# Side-chain changes in a minibinder against a YtkA-like domain

The target is the YtkA-like domain-containing protein from *Paenibacillus ginsengarvi*.

Target sequence: MYAVSIESPEQIKIKEVFSMTATLLNSSSNRVAIRHASKLFKFIIKDSKGKRVNVIAMADVGKVGPFGTNETLTEQYEYKLESPGQYEVSAIAVFQIGDGEHQENYELETNKLVIEVMR

Starting binder sequence: QRRFDWGGPYAEAVYRLDSDRVRVTFYENGRPTEVVEIDRDNFEREIADVTDIEAEDDGDIRRIRFPVLRYRR

Co-folded model of the target and the binder:
Amino acid sequence: MYAVSIESPEQIKIKEVFSMTATLLNSSSNRVAIRHASKLFKFIIKDSKGKRVNVIAMADVGKVGPFGTNETLTEQYEYKLESPGQYEVSAIAVFQIGDGEHQENYELETNKLVIEVMR
Amino acid sequence: QRRFDWGGPYAEAVYRLDSDRVRVTFYENGRPTEVVEIDRDNFEREIADVTDIEAEDDGDIRRIRFPVLRYRR
């Protein structure tokens, strides 16, 4: 069983760089092999009309490593927003568990948060 | 040198070197699917650690092609 979450500030100022953090937890009883691209999370920022405002580049290099019981993997994402208003943020973890013919693909979306951008 | 010539999803950023805005067009199967405009500082931060890019300058216009994560298409 794998869980994902995102944390962000609730309020930020226009043109101020802020940071969001996404976390993947292995809450299973098993130590596993995890595979993902250069980034584990795809952060998504949408404006009040639901339009995505950010771009995520993903390098062609894969990463493989152990992922133990109760271990977390964390990524930070920095951004600045140009216009005031409400934005919805989330992240999607994209990874594979296992090896050989028992590799399982995962695409897990975090909770959604609202950021208020002032001024 | 890229073997696949961006057969999967990719994006192209186009901007003037004196602008703080970047136009990014997403492609799937060689066809444009979405266009966004983003802040140049955000774009440069995003691309800074990506090694799999194609960049071209034509005068004061820069074009950068880069891979994006494949979604549900």

All structures and binding effects are predictions drawn from modelled interfaces, and none has been measured.

## 1. I38V

With I38V, predicted binding holds steady. Binder I38, in strand 3, rests against target V55, whereas the shorter valine only grazes target V53 and V55. This hydrophobic contact seems to tolerate some loosening. The starting design remains the parent sequence, on which the next mutant is built.

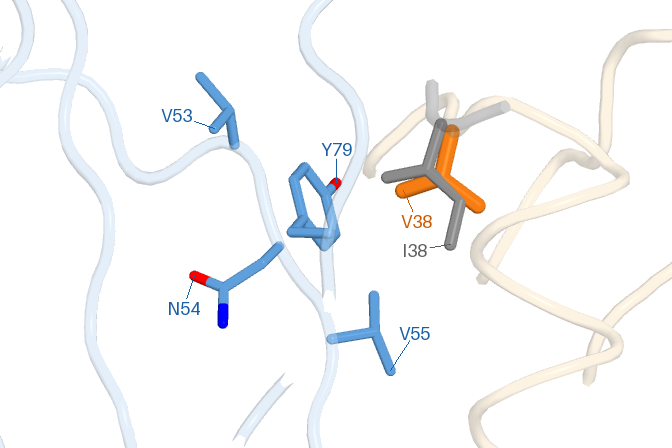
I38V beside target V53, N54, V55 and Y79, with the old side chain gray, the new one orange and target residues blue. Throughout, dashed lines are the polar contacts of just the one model drawn; the discussion ignores those that don't recur across predictions.

## 2. R21N+D41N

The likely effect of R21N+D41N is weaker computed binding. Binder D41, in helix 1, forms a salt bridge with target K80 that neutral asparagine cannot keep, and R21N removes a faint contact between strand 2 and target E82. Binder R45 also loses its salt bridge with target E78. Lost charge pairing is a plausible cause, although neither mutation is tested alone.

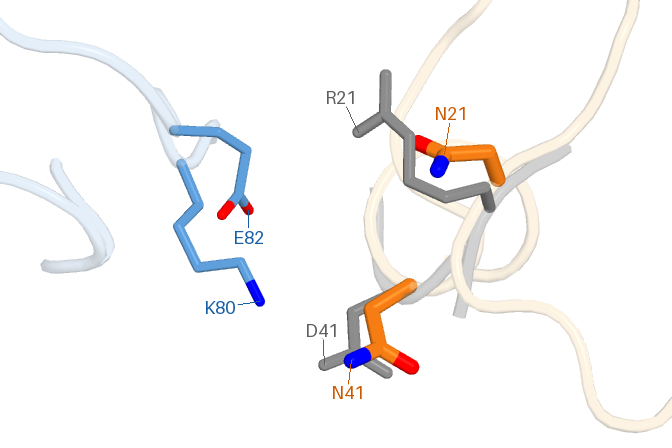
D41N and R21N with target K80 and E82.

## 3. V36I+D52E+F66A

For the binder carrying V36I+D52E+F66A, modelled association is disfavored relative to the parent sequence. The ring of binder F66, in strand 5, covers target V55 and A57, and alanine keeps neither contact. Binder V24 and I38 also part from target V55. The binder's new I36 contacts the target only lightly, as valine does, while E52 gains a hydrogen bond to the backbone of target D60 but stays near its negative charge. Lost hydrophobic packing may outweigh that bond.

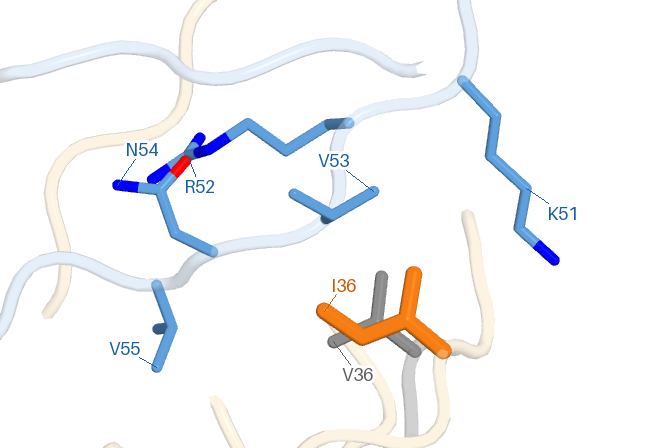
V36I alongside target residues K51 to V55.

## 4. V50S+F66W

Looking at V50S+F66W, the predicted binding verdict is unfavorable. Tryptophan keeps the contact with target V55 but loses A57, and serine gives up the binder loop's light touch on that same alanine. Binder E46 trades its hydrogen bond to the target A57 backbone for one to target Y77. The larger ring may fit poorly, though the polar serine could also contribute.

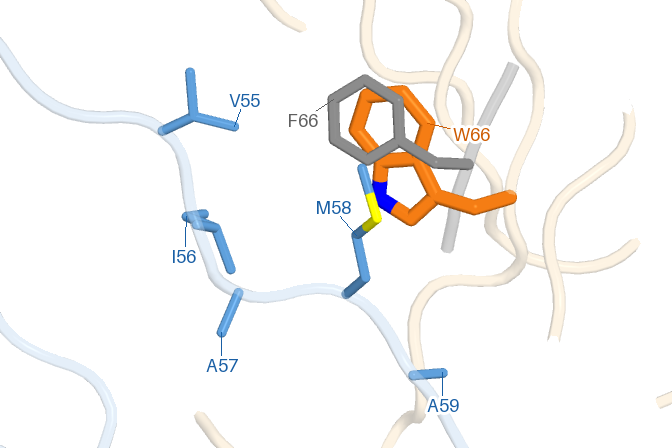
F66W alongside target residues V55 to A59.

## 5. E46L+F66L+Y71L

With E46L+F66L+Y71L, predicted binding weakens sharply. The mutant cannot be placed reliably on the target, so only the old contacts offer clues. Binder E46, in helix 1, forms a salt bridge with target K39 and a hydrogen bond to the target A57 backbone, and a leucine side chain can do neither. Aromatic rings also disappear from binder positions 66 and 71, leaving the cause unresolved.

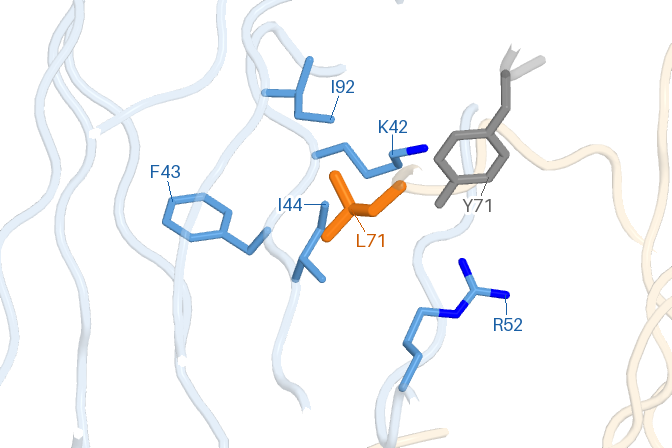
Y71L laid onto the parent's pose, near target K42, F43, I44 and R52.

## 6. F26V

The expected effect of F26V is that binding gets much stronger, and this mutant becomes the parent sequence. Binder F26, in strand 2, lies against target R52 and V55, whereas valine only brushes R52. Binder I38 and E46 lose their packing against target V55, while binder F4 gains contacts with target R35, H36 and A37. Removing the bulky ring may let the binder settle more comfortably, but the local contacts do not explain so large a gain.

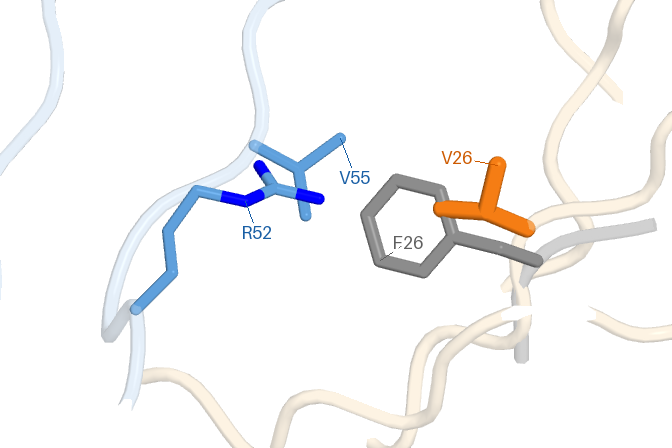
F26V with target R52 and V55.

## 7. F66L+R70V

For the binder carrying F66L+R70V, predicted association is strongly disfavored relative to the parent sequence. Leucine retains the contact with target A57 but loses V55, and binder F4 leaves target R35, H36 and A37. New backbone hydrogen bonds, from binder V70 to target K42 and binder L69 to target I56, do not compensate. Leucine may be a poor substitute for the broad, flat ring, although its effect is not isolated.

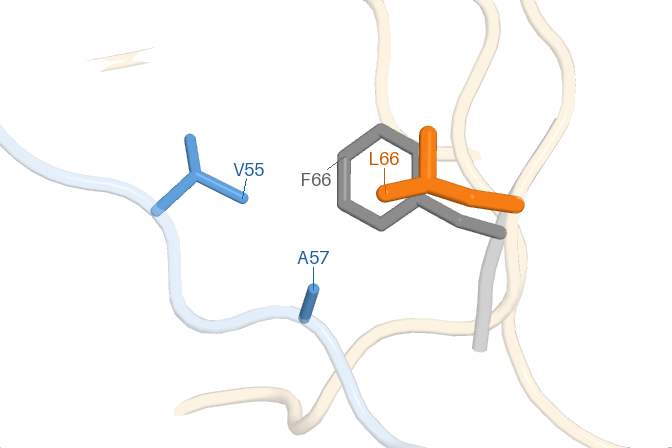
F66L with target V55 and A57.

## 8. V35T

For V35T, the computed binding verdict is neutral, and the mutation is not kept. Binder position 35, in strand 3, hydrogen-bonds to target K51 through its backbone, which threonine does as well as valine. Binder F4 loses its contacts with target R35, H36 and A37 at no evident cost, suggesting that they are dispensable.

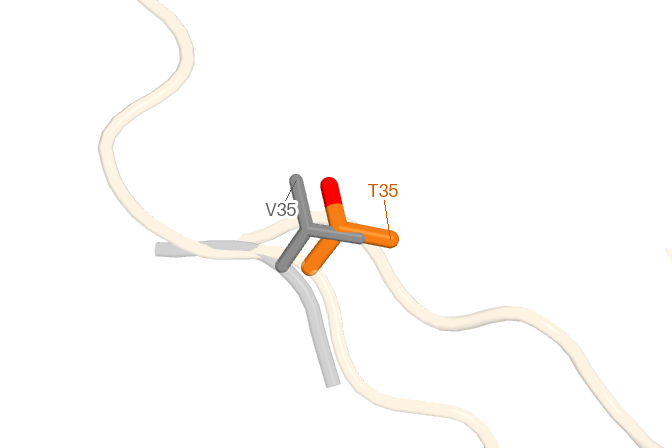
V35T, with no target residue close enough to be drawn.

## 9. R45I

With R45I, modelled binding weakens. Binder R45 reaches from helix 1 to target E78, whereas isoleucine makes no lasting contact. The backbone hydrogen bond from binder V35 to target K51 also goes, although binder I38 gains packing against target N54 and V55. A long, positively charged side chain appears better suited to the neighboring glutamate than a branched hydrocarbon.

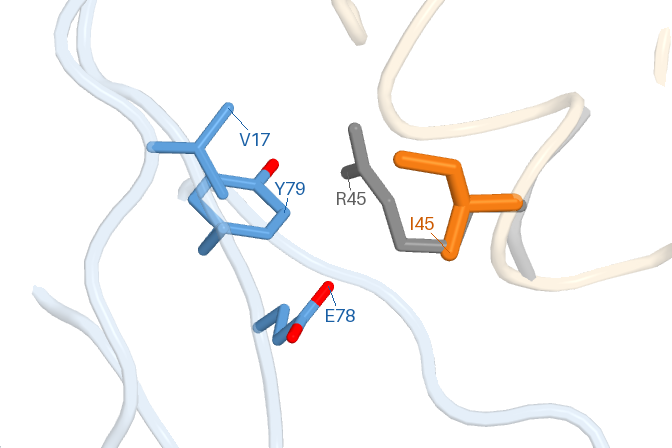
R45I with target V17, E78 and Y79.

## 10. F66I

The predicted effect of F66I is that binding gets much weaker. Where phenylalanine spans target V55 and A57, isoleucine only skims A57, and binder F4 again leaves target R35, H36 and A37. This single mutation isolates the importance of binder position 66. Together with the alanine, tryptophan and leucine mutants, it suggests that the site needs the size and shape of phenylalanine, beyond hydrophobicity alone.

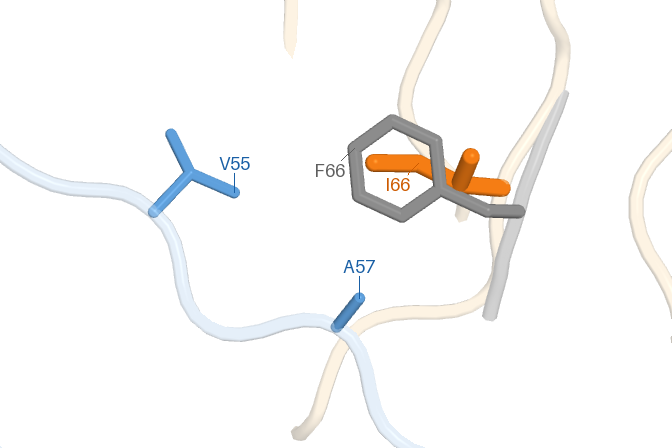
F66I with target V55 and A57.

## 11. Q1G+V36L+P67L

For the binder carrying Q1G+V36L+P67L, computed association is on par with the parent sequence, which is retained. Binder L36 adds target N54 to the V53 and V55 contacts made by valine. In strand 5, binder L67 keeps proline's backbone pairing with target M58 and trades contact with target A59 for D60. Binder V50 and D52 also gain contacts, while position 1 stays unengaged. These added contacts bring no clear net benefit.

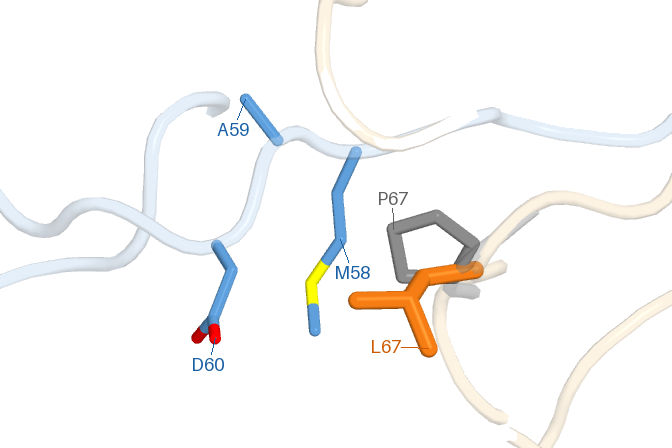
P67L with target M58, A59 and D60.

## 12. R3V+P67Y

Looking at R3V+P67Y, the modelled binding verdict is unfavorable. Tyrosine behaves much like leucine at binder position 67, keeping the backbone bond to target M58 and leaning on target M58 and D60. R3V removes a positive loop residue that lightly contacts target D60. Lost attraction or the ring's bulk could be responsible, but the contacts do not settle the matter.

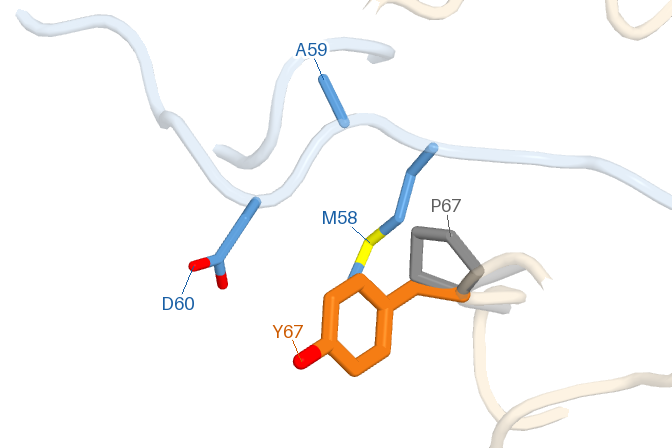
P67Y with target M58, A59 and D60.

## 13. V68A+L69M+Y71K

With V68A+L69M+Y71K, binding is predicted to weaken. All three mutations lie in the binder's C-terminal loop, where A68 remains as marginal as valine and M69 gains backbone pairing with target I56. Binder Y71 rests on target K42 and I44, and lysine replaces that packing with a backbone hydrogen bond to K42. Losing the ring and placing a positive charge near a target lysine may both be costly.

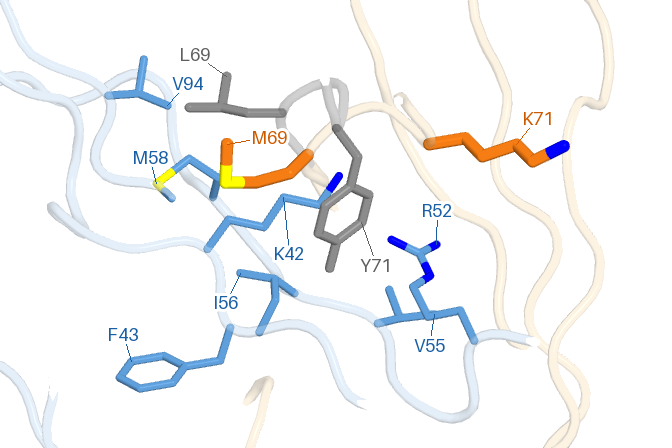
L69M and Y71K with target residues including K42, I56 and M58.

## 14. R3L+F4N+R45K

The expected effect of R3L+F4N+R45K is weaker binding. In the binder's N-terminal loop, F4 nestles against target R35, H36, A37, G62 and Q96 and makes a backbone hydrogen bond to target D60. Neither binder N4 nor L3 holds a stable contact, and the binder shifts position. Binder K45 forms a salt bridge with target E78, so the disengaged loop is the more plausible cause.

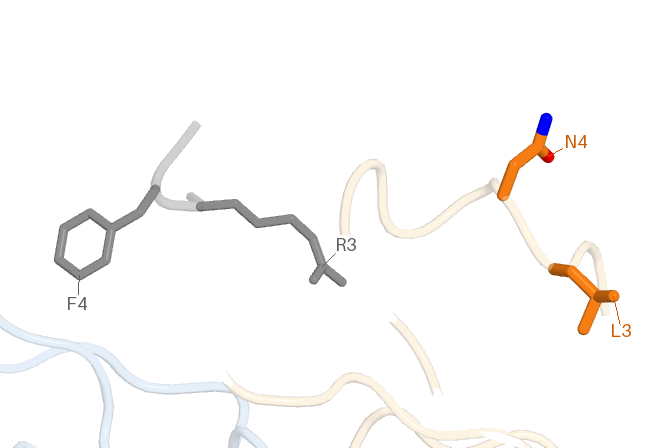
F4N and R3L, with the old binder laid onto the new pose and no target residue close enough to be drawn.

## 15. V36L

For the binder carrying V36L, predicted association matches that of the parent sequence, which stays unchanged. Leucine again contacts target N54 as well as V53 and V55. Binder Y71 gains target I56, while binder F4 leaves target R35, H36 and A37. Binder position 36 seems to accept either aliphatic side chain.

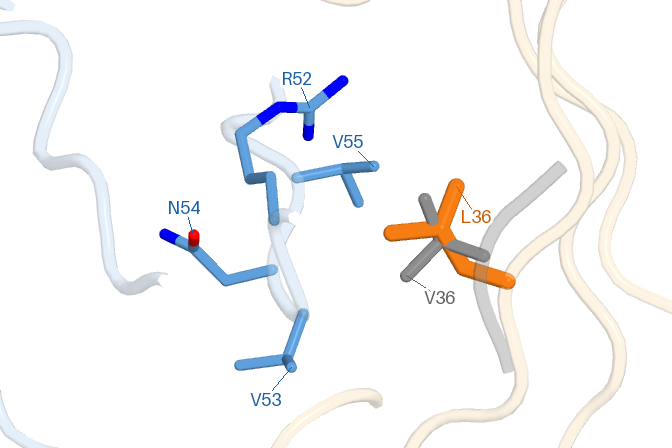
V36L alongside target residues R52 to V55.

## 16. N29R+L69A

For N29R+L69A, the predicted binding verdict is favorable, and both mutations enter the parent sequence. Alanine keeps leucine's packing against target K42 and M58, adds target I56, and exchanges a backbone hydrogen bond to K42 for backbone pairing with I56. That pairing also appears in mutants 7, 13 and 14, so it does not guarantee a gain. The small side chain may let the chains fit more closely. Binder position 29 has no persistent contact before or after, though an indirect contribution remains possible.

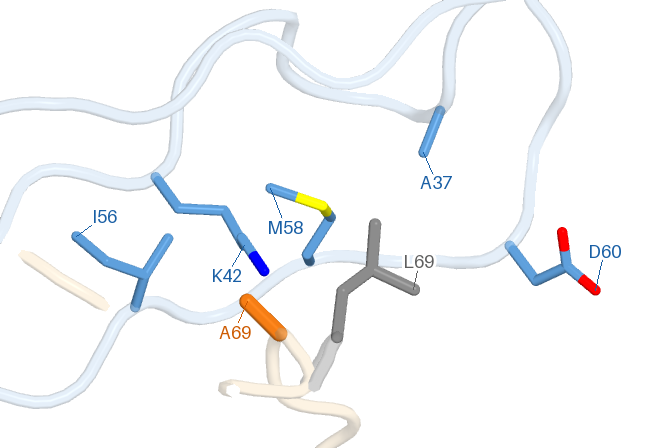
L69A with target A37, K42, I56, M58 and D60.

## 17. G8R+V36L+P67L

With G8R+V36L+P67L, computed binding improves, and this mutant becomes the parent sequence. Arginine turns an unengaged binder loop position into a salt-bridge partner for target D60. The leucines repeat their contacts from mutant 11, binder V50 meets target A57 and M58, and binder D52 hydrogen-bonds to the target D60 backbone. Since mutant 11 is neutral, the salt bridge is the likeliest source of the gain, although the two mutants have different parents.

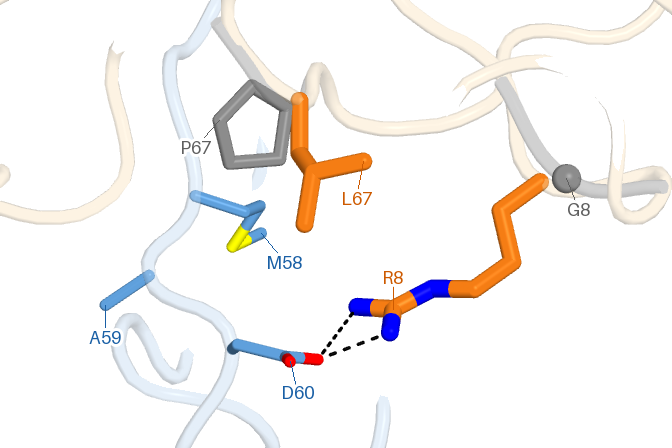
P67L and G8R with target M58, A59 and D60.

## 18. R45Y+L67E+R70A

The likely effect of R45Y+L67E+R70A is weaker modelled binding. Binder Y45 hydrogen-bonds to the backbone of target E78 but forfeits arginine's salt bridge and its contact with target V17. Binder E67 keeps the backbone pairing with target M58, yet loses the packing there and brings a negative charge near target D60. Binder A70 preserves the backbone bond to target K42. Poorer charge matching and lost packing, including that of binder V50, are plausible causes.

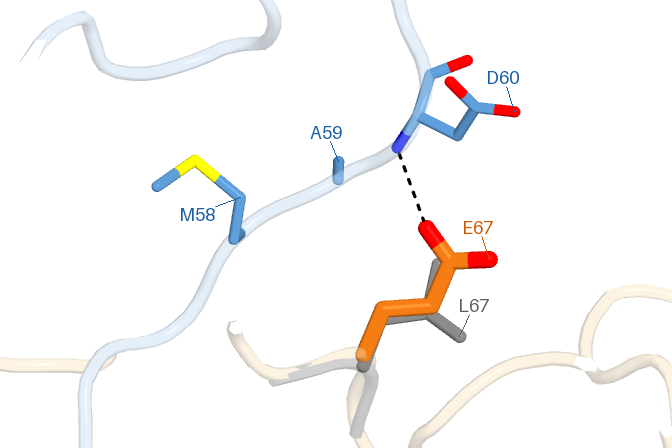
L67E with target M58, A59 and D60.

## 19. V68R+Y71R

For the binder carrying V68R+Y71R, predicted association is strongly disfavored relative to the parent sequence. Binder V68 lightly contacts target V55 to M58, while binder Y71 lies against target K42, I44 and R52 and hydrogen-bonds to the target F43 backbone. Neither arginine finds a stable partner. The binder moves, separating its R8 from target D60 and its F66 from target V55. Long, positive side chains probably suit this partly hydrophobic, partly basic surface poorly.

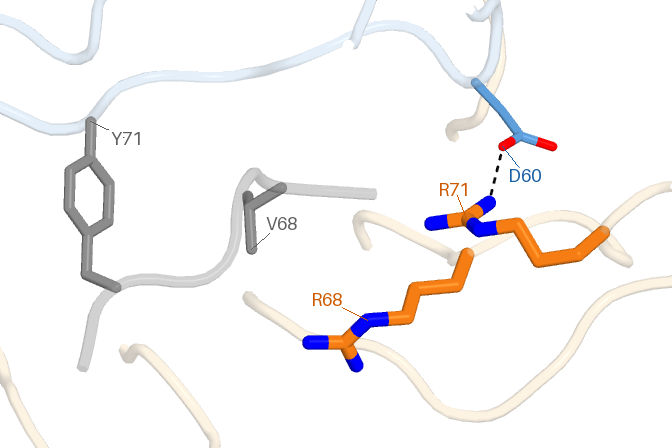
Y71R and V68R with target D60, the old binder laid onto the new pose.

## The resulting design and what the target favors

The best design is mutant 17, which carries G8R+F26V+N29R+V36L+P67L+L69A and is predicted to bind far better than the starting binder.

Final binder sequence: QRRFDWGRPYAEAVYRLDSDRVRVTVYERGRPTEVLEIDRDNFEREIADVTDIEAEDDGDIRRIRFLVARYRR

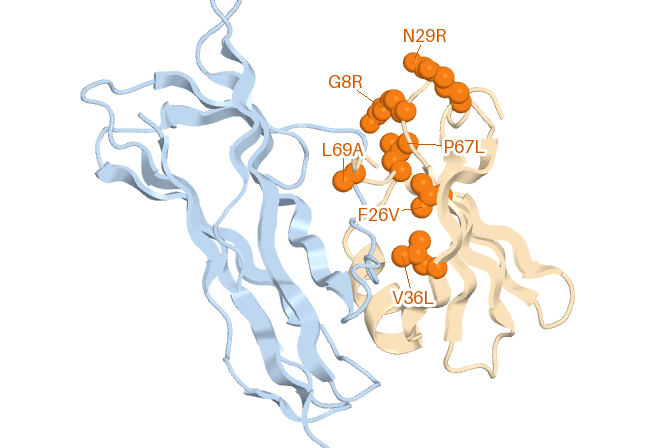
The final complex, with the target pale blue, the binder pale orange and side chains that differ from the start as orange spheres.

The predictions favor a close hydrophobic fit along target V53 to M58. The clearest preferences are phenylalanine at binder position 66, covering target V55 and A57, and valine over phenylalanine at binder position 26. Binder positions 36 and 38 tolerate modest aliphatic changes. Binder L67 and A69 pair with the backbone of target M58 and I56, and an aromatic residue at binder position 71 appears to suit target K42 and I44, although this evidence comes from combined mutations.

Around this core, the models favor complementary charges. Binder R8 and R45 meet target D60 and E78, binder E34 and E46 meet target R52 and K39, and binder D39 and D41 share target K80.

The predictions argue against replacing binder F66 or making binder R45 hydrophobic. Less directly, they disfavor neutralizing binder D41 or E46, placing an acid at binder position 67, and putting positive residues at binder positions 68 and 71. Matching shape and charge appears to matter more than simply adding contacts.